Side-chain changes in a minibinder against a Pelagibacterium receiver domain

The target is a response regulator receiver domain-containing protein from Pelagibacterium, possibly just one domain of it. Its site spans helices, strands and loops, and a 64-residue minibinder meets it mainly through the binder's second helix.

Target sequence: MDVSAGMLAGKRVLVVEDEVMIAYDVAASLTEAGALVVGPCTTVEQAYTVAQTEEIDVALLDVDVAGREVFPVAEVLDRRRIAFMFYTGRPQRERLTADFAHAPVCTKPVRLETLVEALAVLARVPA

Starting binder: MSERERLYDEAAELAERLAERLEGEDDEEAQSLRLLAMAVAYRLRRFNVGEEDFREMFRRVFGR

The predicted pose of the binder on its target:
């Protein structure tokens, strides 16, 4: 029995990640947990447009996306009151502790079950 | 000011302190708990949380 199944049932999860294999692995795990993946978005411009317009219950954001920082996207999500967390290989950034201390930061690599569980807390997954 | 709002603020502070105590631990389970504690604090401080969701989130972090 897959204990993570349904943890994100019906939740729309934005994924912003430019590394294709990571994006696919994350998207597959989220889908297995019942999520509807928005994206994955591979550029800040794509993610910015999506964050402004789409229905999103929670977001998973890499800090460095195709040579740019994701923080404009995080600012949009904050204004829309959409919860998010960061999933990054470079967690030591001034903006993370200055402007986004309220959001969890997960350092790559981590077990995908851990990401699913944290996103479920942020998205309020039905039982 | 409601009793629920005070309870949620107190729970958020507890979660934040737990996350601080777990900072720097190498253990995967400790880091998973730290991440969950951060997520719970974020939900409690920034969003409206119903009693049912609060009980579940609190149990996941503190009832282990």
């Amino acid at each position: 029995m897959d204990v993570s199944a349904g943890m994100l049932a019906g939740k729309r999860v934005l994924v912003v990640e430019d590394e294709v294999m990571i994006a696919y692995d994350v998207a597959a795990s989220l889908t297995e947990a019942g999520a509807l993946v928005v994206g994955p978005c591979t550029t800040v411009e794509q993610a910015y447009t999506v964050a402004q317009t789409e229905e999103i219950d929670v977001a998973l954001l890499d800090v460095d996306v195709a040579g740019r920082e994701v923080f404009p996207v995080a600012e949009v999500l904050d204004r829309r009151r959409i919860a998010f967390m960061f999933y990054t290989g470079r967690p030591q950034r001034e903006r993370l502790t200055a402007d986004f201390a309220h959001a969890p930061v997960c350092t790559k690599p981590v077990r995908l079950e851990t990401l699913v569980e944290a996103l479920a807390v942020l998205a309020r997954v039905p039982a | 000011m409601s009793e629920r709002e005070r309870l949620y603020d107190e729970a958020a502070e507890l979660a934040e302190r737990l996350a601080e105590r777990l900072e720097g631990e190498d253990d995967e389970e400790a880091q998973s708990l730290r991440l969950l504690a951060m997520a719970v604090a974020y939900r409690l401080r920034r969003f409206n949380v119903g009693e049912e969701d609060f009980r579940e989130m609190f149990r996941r972090v503190f009832g282990r």

The target site combines nonpolar side chains, including Met85, Pro104, Val121 and Leu122, with accessible backbone groups and charged residues such as Arg81, Glu117 and Arg124. All structures and binding outcomes here are computational predictions, not experimental measurements.

1. Changing arginine 43 to leucine is predicted to make the starting design bind far worse. In the binder's second helix, Arg43 lies against target Val121, Leu122 and Arg124 and hydrogen-bonds to the Leu122 backbone. Leucine cannot make that bond, which may matter, but the variant has no reliable modeled placement. The starting design stays.

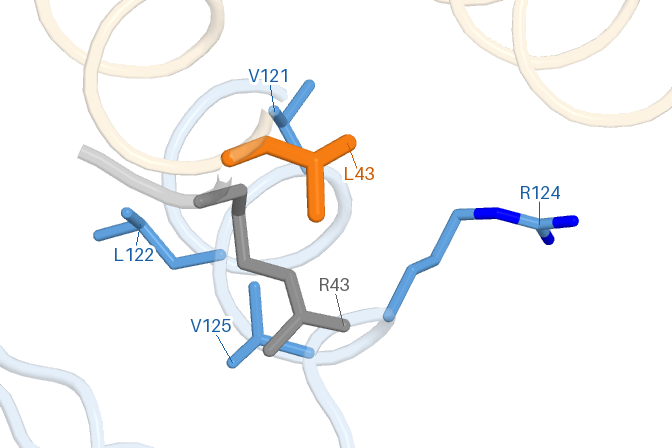
Arginine 43 (gray) to leucine (orange), with target Val121, Leu122 and Arg124 (blue). Here and below, any dashes link polar atoms that lie close in one sampled model; the text counts only contacts that most of the models share.

2. A variant with leucine 36 to proline, arginine 43 to lysine and phenylalanine 47 to tyrosine performs far worse in prediction than the starting design. The original residues touch target Glu117, Val121 and Ala83, respectively, and their replacements cannot be placed reliably. Proline may disrupt the second helix, although its effect is not isolated.

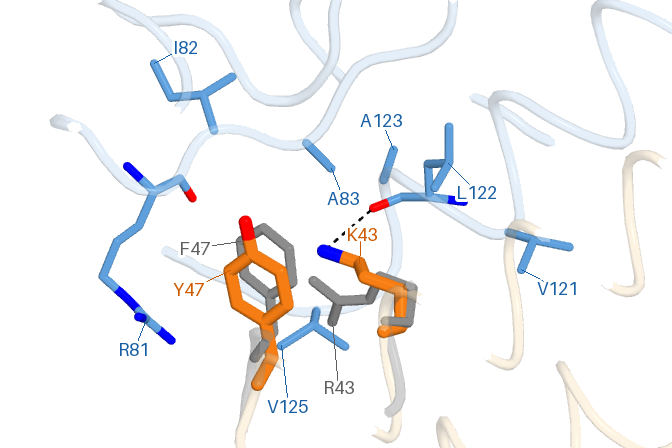
Arginine 43 to lysine and phenylalanine 47 to tyrosine, with target Arg81, Ala83, Val121 and Leu122.

3. The change is glutamine 31 to arginine, and what follows is stronger predicted binding. Binder Gln31 has no steady partner, whereas Arg31 hydrogen-bonds to the backbone of target Thr107 and Pro109. Its reach and multiple donors plausibly outweigh the loss of binder Ser32's bond to target Thr114. This becomes the best design so far.

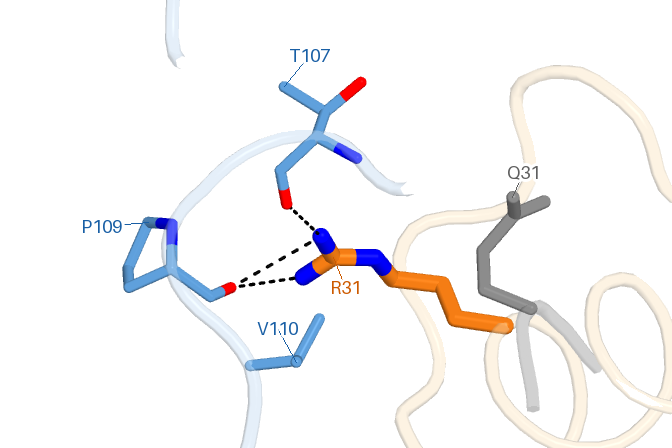
Glutamine 31 to arginine, with target Thr107, Pro109 and Val110.

4. For arginine 31 to glutamate, phenylalanine 47 to histidine and arginine 60 to glutamate, the computed verdict is strongly destabilizing for binding. Position 31 loses its backbone bonds, and loop position 47 leaves target Arg81, Ile82 and Ala83. Binder Tyr42 also loses its hold on target Phe84. A new salt bridge from Glu60 to target Arg124 apparently cannot compensate.

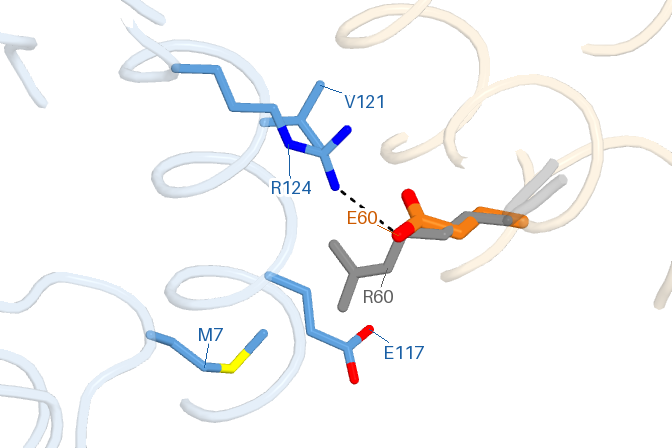
Arginine 60 to glutamate, with target Met7, Glu117 and Arg124.

5. Should arginine 31 to asparagine, leucine 35 to phenylalanine and tyrosine 42 to histidine be adopted, the target is expected to be held far more weakly. No dependable complex emerges. The changes alter Arg31's reach, Leu35's fit against target Met85 and Tyr42's broad contact around target Phe84, so any could be responsible.

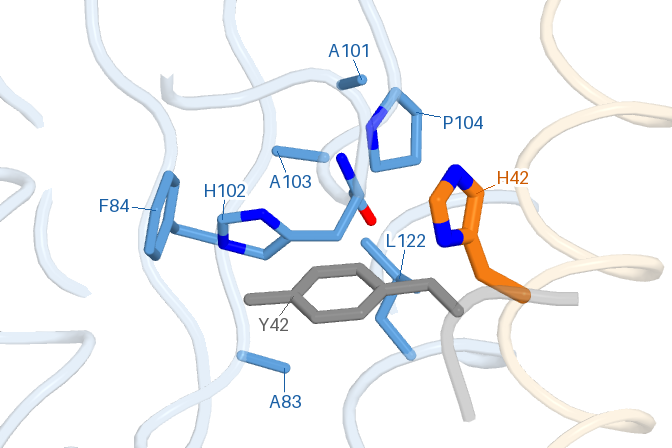
Tyrosine 42 to histidine, with target Phe84, His102 and Pro104.

6. Evaluated next, arginine 43 to tryptophan is predicted to bind far more weakly than the best design so far. Binder Arg43 rests against target Val121 and Leu122. A bulky, rigid ring may fit poorly there, though the modeled arrangement is too uncertain to tell.

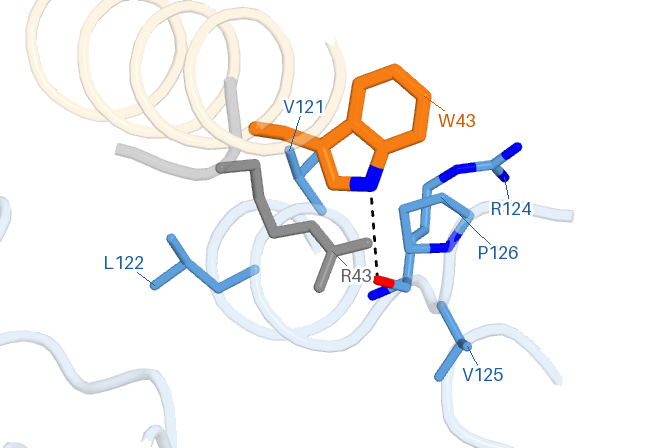
Arginine 43 to tryptophan, with target Val121, Leu122 and Arg124.

7. Given tyrosine 42 to leucine, the binder is predicted to bind far worse. Tyr42 touches target Ala83, Phe84, His102, Ala103, Pro104 and Leu122, and hydrogen-bonds to the Phe84 backbone. Leucine has neither the ring nor the hydroxyl, which may explain why the variant finds no convincing placement.

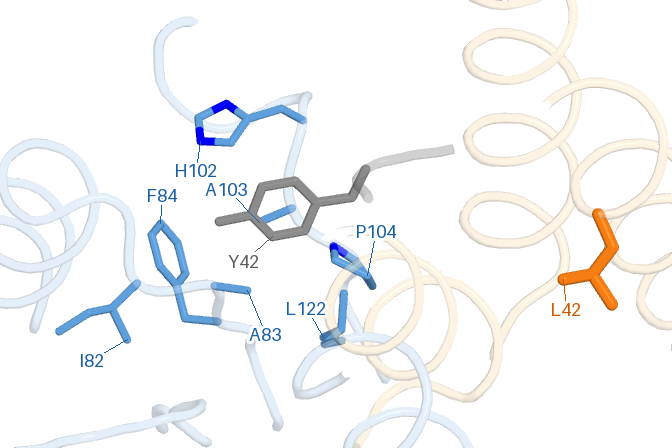
Tyrosine 42 to leucine, overlaid on the earlier design's pose, with target Phe84, His102 and Pro104.

8. The leucine 35 to isoleucine variant performs on par with the best design so far in prediction. Leu35 nestles against target Met85, Cys106 and Ala118, while Ile35 meets Cys106 and Thr114. Binder Ser32 regains its bond to target Thr114, perhaps balancing the altered packing. Leucine stays.

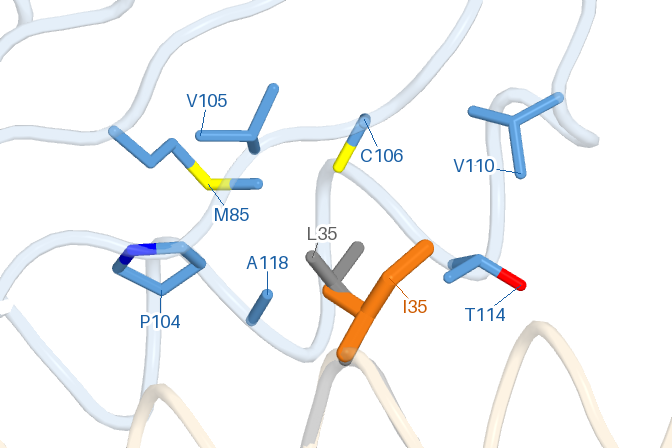
Leucine 35 to isoleucine, with target Met85, Cys106, Thr114 and Ala118.

9. The changes are methionine 38 to glutamine, asparagine 48 to glutamate and aspartate 53 to glutamate, and predicted binding improves. Gln38 keeps methionine's contact with target Pro104, and loop position 48 still has no steady partner. In the third helix, the longer Glu53 rests against target Val125, which aspartate only grazes. Added negative charge may also suit the target's arginines, but no change can be credited alone. All three are carried forward.

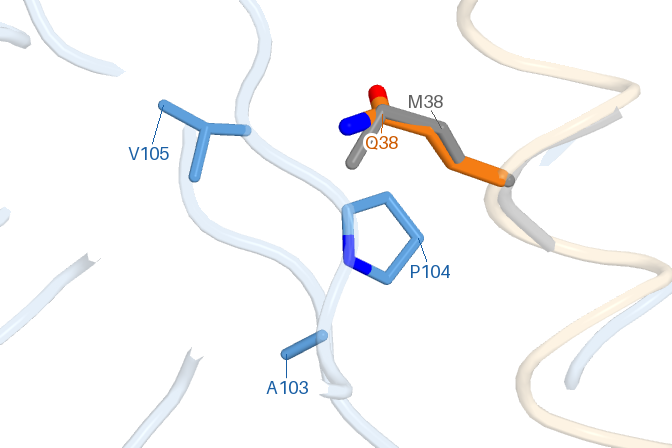
Methionine 38 to glutamine, with target Ala103, Pro104 and Val105.

10. For arginine 46 to histidine, the computed verdict is roughly neutral. His46 loses a hydrogen bond to target His102 but still lies against it, and its backbone still bonds to target Arg81. The lost bond therefore seems to contribute little. Arginine stays.

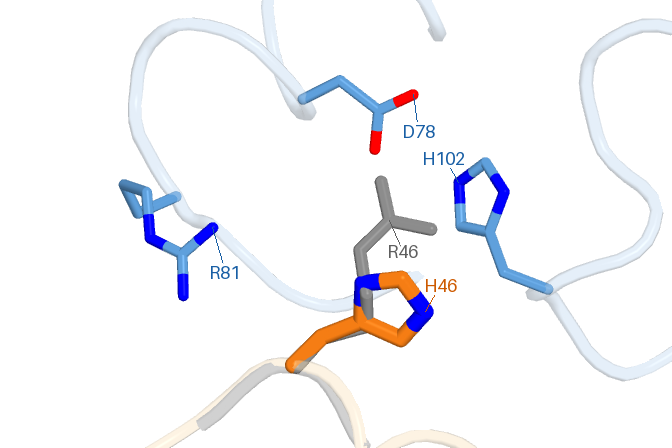
Arginine 46 to histidine, with target Asp78, Arg81 and His102.

11. Should alanine 39 to tyrosine be adopted, the predicted hold on the target becomes far weaker. Binder Ala39 sits against Val121 and Leu122 on the target's helix. Tyrosine probably crowds this close approach, though there is no trustworthy complex to confirm it.

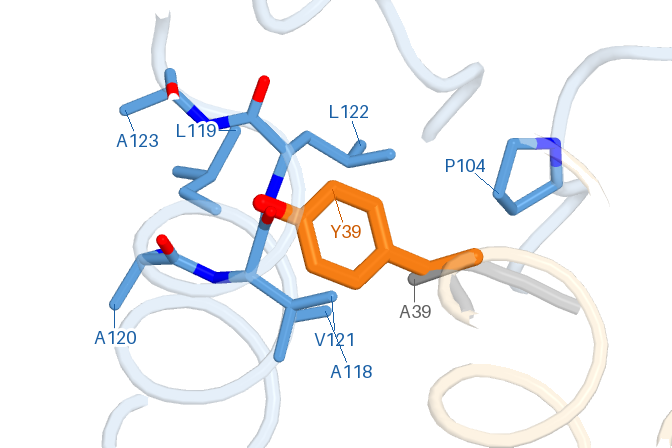
Alanine 39 to tyrosine, overlaid on the earlier design's pose, with target Ala118, Val121 and Leu122.

12. Evaluated again, now in the best design so far, arginine 43 to leucine gives stronger predicted binding and is kept. Leu43 gives up a bond to the backbone of target Val121 but packs against Val121, Leu122 and Arg124. New hydrogen bonds join binder Glu28 to target Thr114, binder Gln38 to the target's Val105 backbone, and the binder's Glu48 backbone to target Arg124. The same change fares far worse in trial 1, so its value appears to depend on the changes adopted in between.

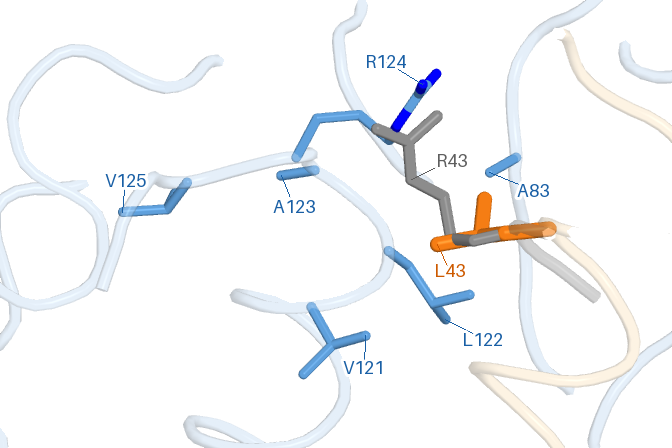
Arginine 43 to leucine, with target Ala83, Val121, Leu122 and Arg124.

13. Given leucine 35 to phenylalanine, phenylalanine 47 to lysine and glutamate 53 to serine, the binder is expected to bind far worse. Its placement is unresolved. Phe35 may crowd target Met85 and Cys106, Lys47 may repel target Arg81, and Ser53 cannot keep glutamate's salt bridge to target Arg124.

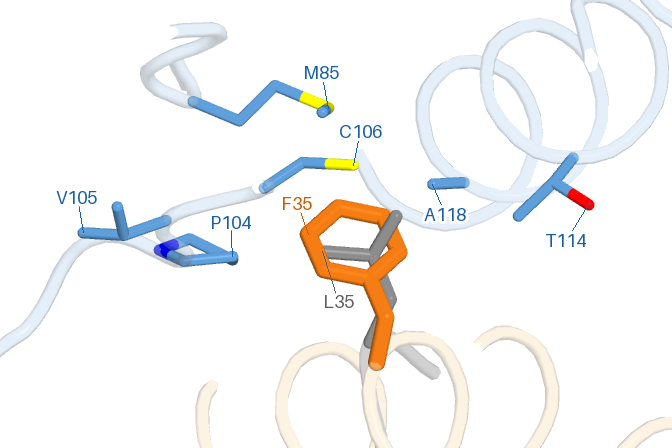
Leucine 35 to phenylalanine, with target Met85, Cys106 and Ala118.

14. The variant with glutamate 28 to leucine, glutamine 38 to isoleucine and arginine 46 to leucine performs far worse in prediction than the best design so far. The original side chains hydrogen-bond to target Thr114 and His102 and to the backbone of target Arg111 and Val105. Nonpolar replacements cannot do so, a plausible reason that no reliable complex appears.

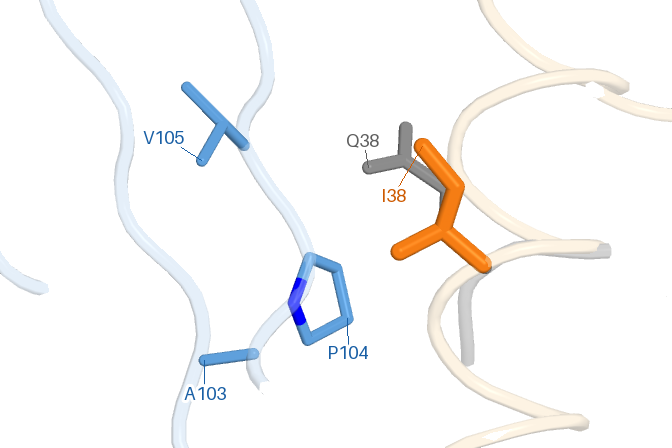
Glutamine 38 to isoleucine, overlaid on the earlier design's pose, with target Pro104 and Val105.

15. The changes are arginine 46 to alanine, glutamate 56 to lysine and arginine 60 to lysine, and predicted binding is severely impaired. The binder shifts, with position 46 leaving target Arg81 and His102 for Val125. Neither lysine finds a steady partner, whereas Glu56 and Arg60 bond to the backbone of target Ala127 and Val125. Binder Tyr42 also loses its bond to target Phe84, so the disturbance spreads beyond the changed positions.

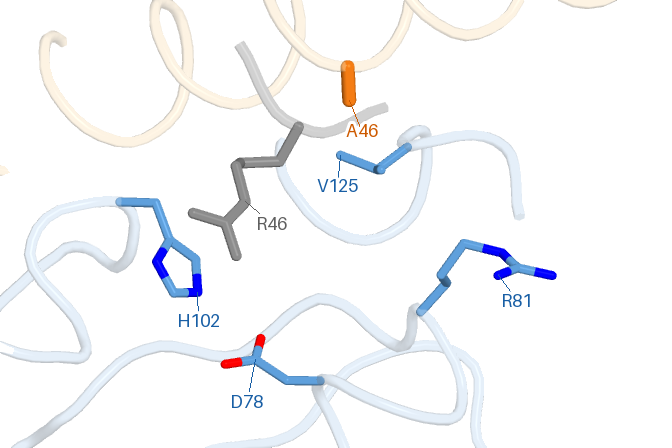
Arginine 46 to alanine, with target Arg81, His102 and Val125.

16. For methionine 57 to isoleucine, the computed verdict is about neutral. Met57, in the binder's third helix, only brushes target Arg124, and Ile57 makes no lasting contact, so little seems to be at stake. Methionine stays.

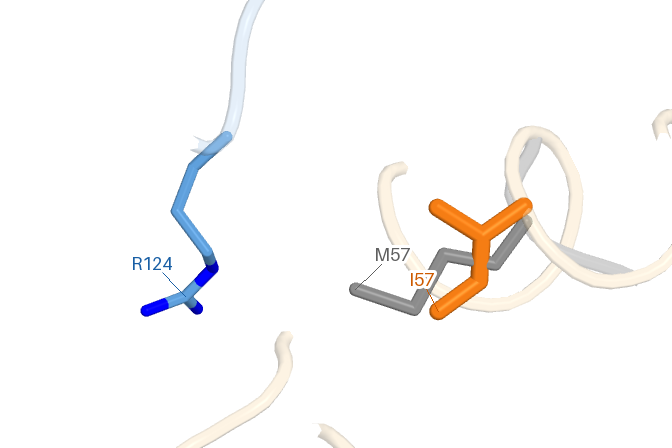
Methionine 57 to isoleucine, with target Arg124.

17. Should alanine 39 to leucine, valine 40 to threonine and tyrosine 42 to phenylalanine be adopted, the target is predicted to be held far more weakly. The binder shifts: Leu39 touches target Ala118 and Val121 as well as Leu122, and position 40 loses its faint contact with Val121. Phe42 lacks tyrosine's bond to target Phe84 and meets only Leu122 and Val125. Bulk at 39 and the missing hydroxyl are both plausible causes.

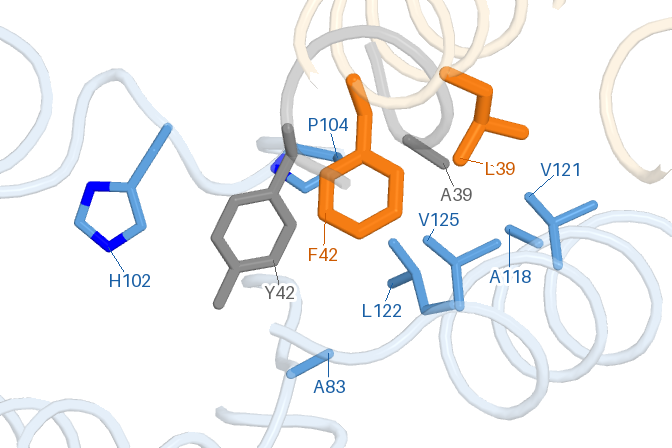
Tyrosine 42 to phenylalanine and alanine 39 to leucine, with target Pro104, Ala118, Leu122 and Val125.

The best design overall comes from trial 12 and is predicted to bind far better than the start. It carries Arg31, Gln38, Leu43, Glu48 and Glu53.

Final binder: MSERERLYDEAAELAERLAERLEGEDDEEARSLRLLAQAVAYLLRRFEVGEEEFREMFRRVFGR

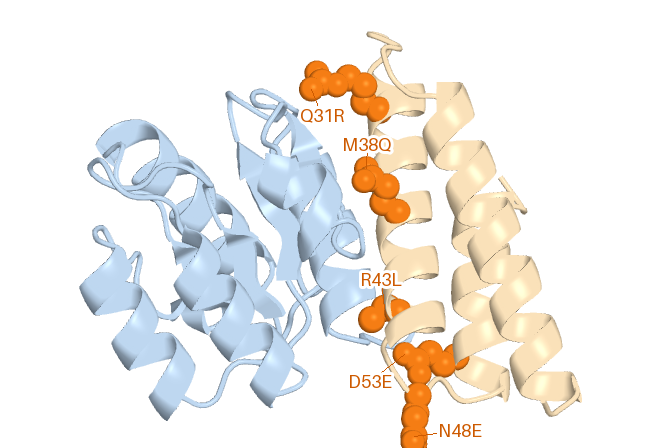
The final complex, with the target pale blue, the binder pale orange and side chains that differ from the start as orange spheres.

The predictions favor a binder whose second helix supplies a closely fitted core. That means tyrosine at 42 to reach the target's Phe84 backbone, a small residue at 39 against target Leu122, and leucine or isoleucine at 35 against target Cys106. Binder Phe47 extends this packing, though it is never changed alone. Leucine at 43 suits target Val121 and Leu122, but is favored only in the design already carrying the other adopted changes.

Around the core, the predictions favor long polar side chains, most clearly arginine at 31 for the backbone of target Thr107 and Pro109. Binder Gln38, Glu48 and Glu53 are supported as a group, while histidine at 46 and isoleucine at 57 are tolerated. The things to avoid are a large aromatic ring at 39 or 43, replacement of Tyr42 and, judging from combined changes only, proline within the second helix or removal of several surrounding hydrogen bonds at once.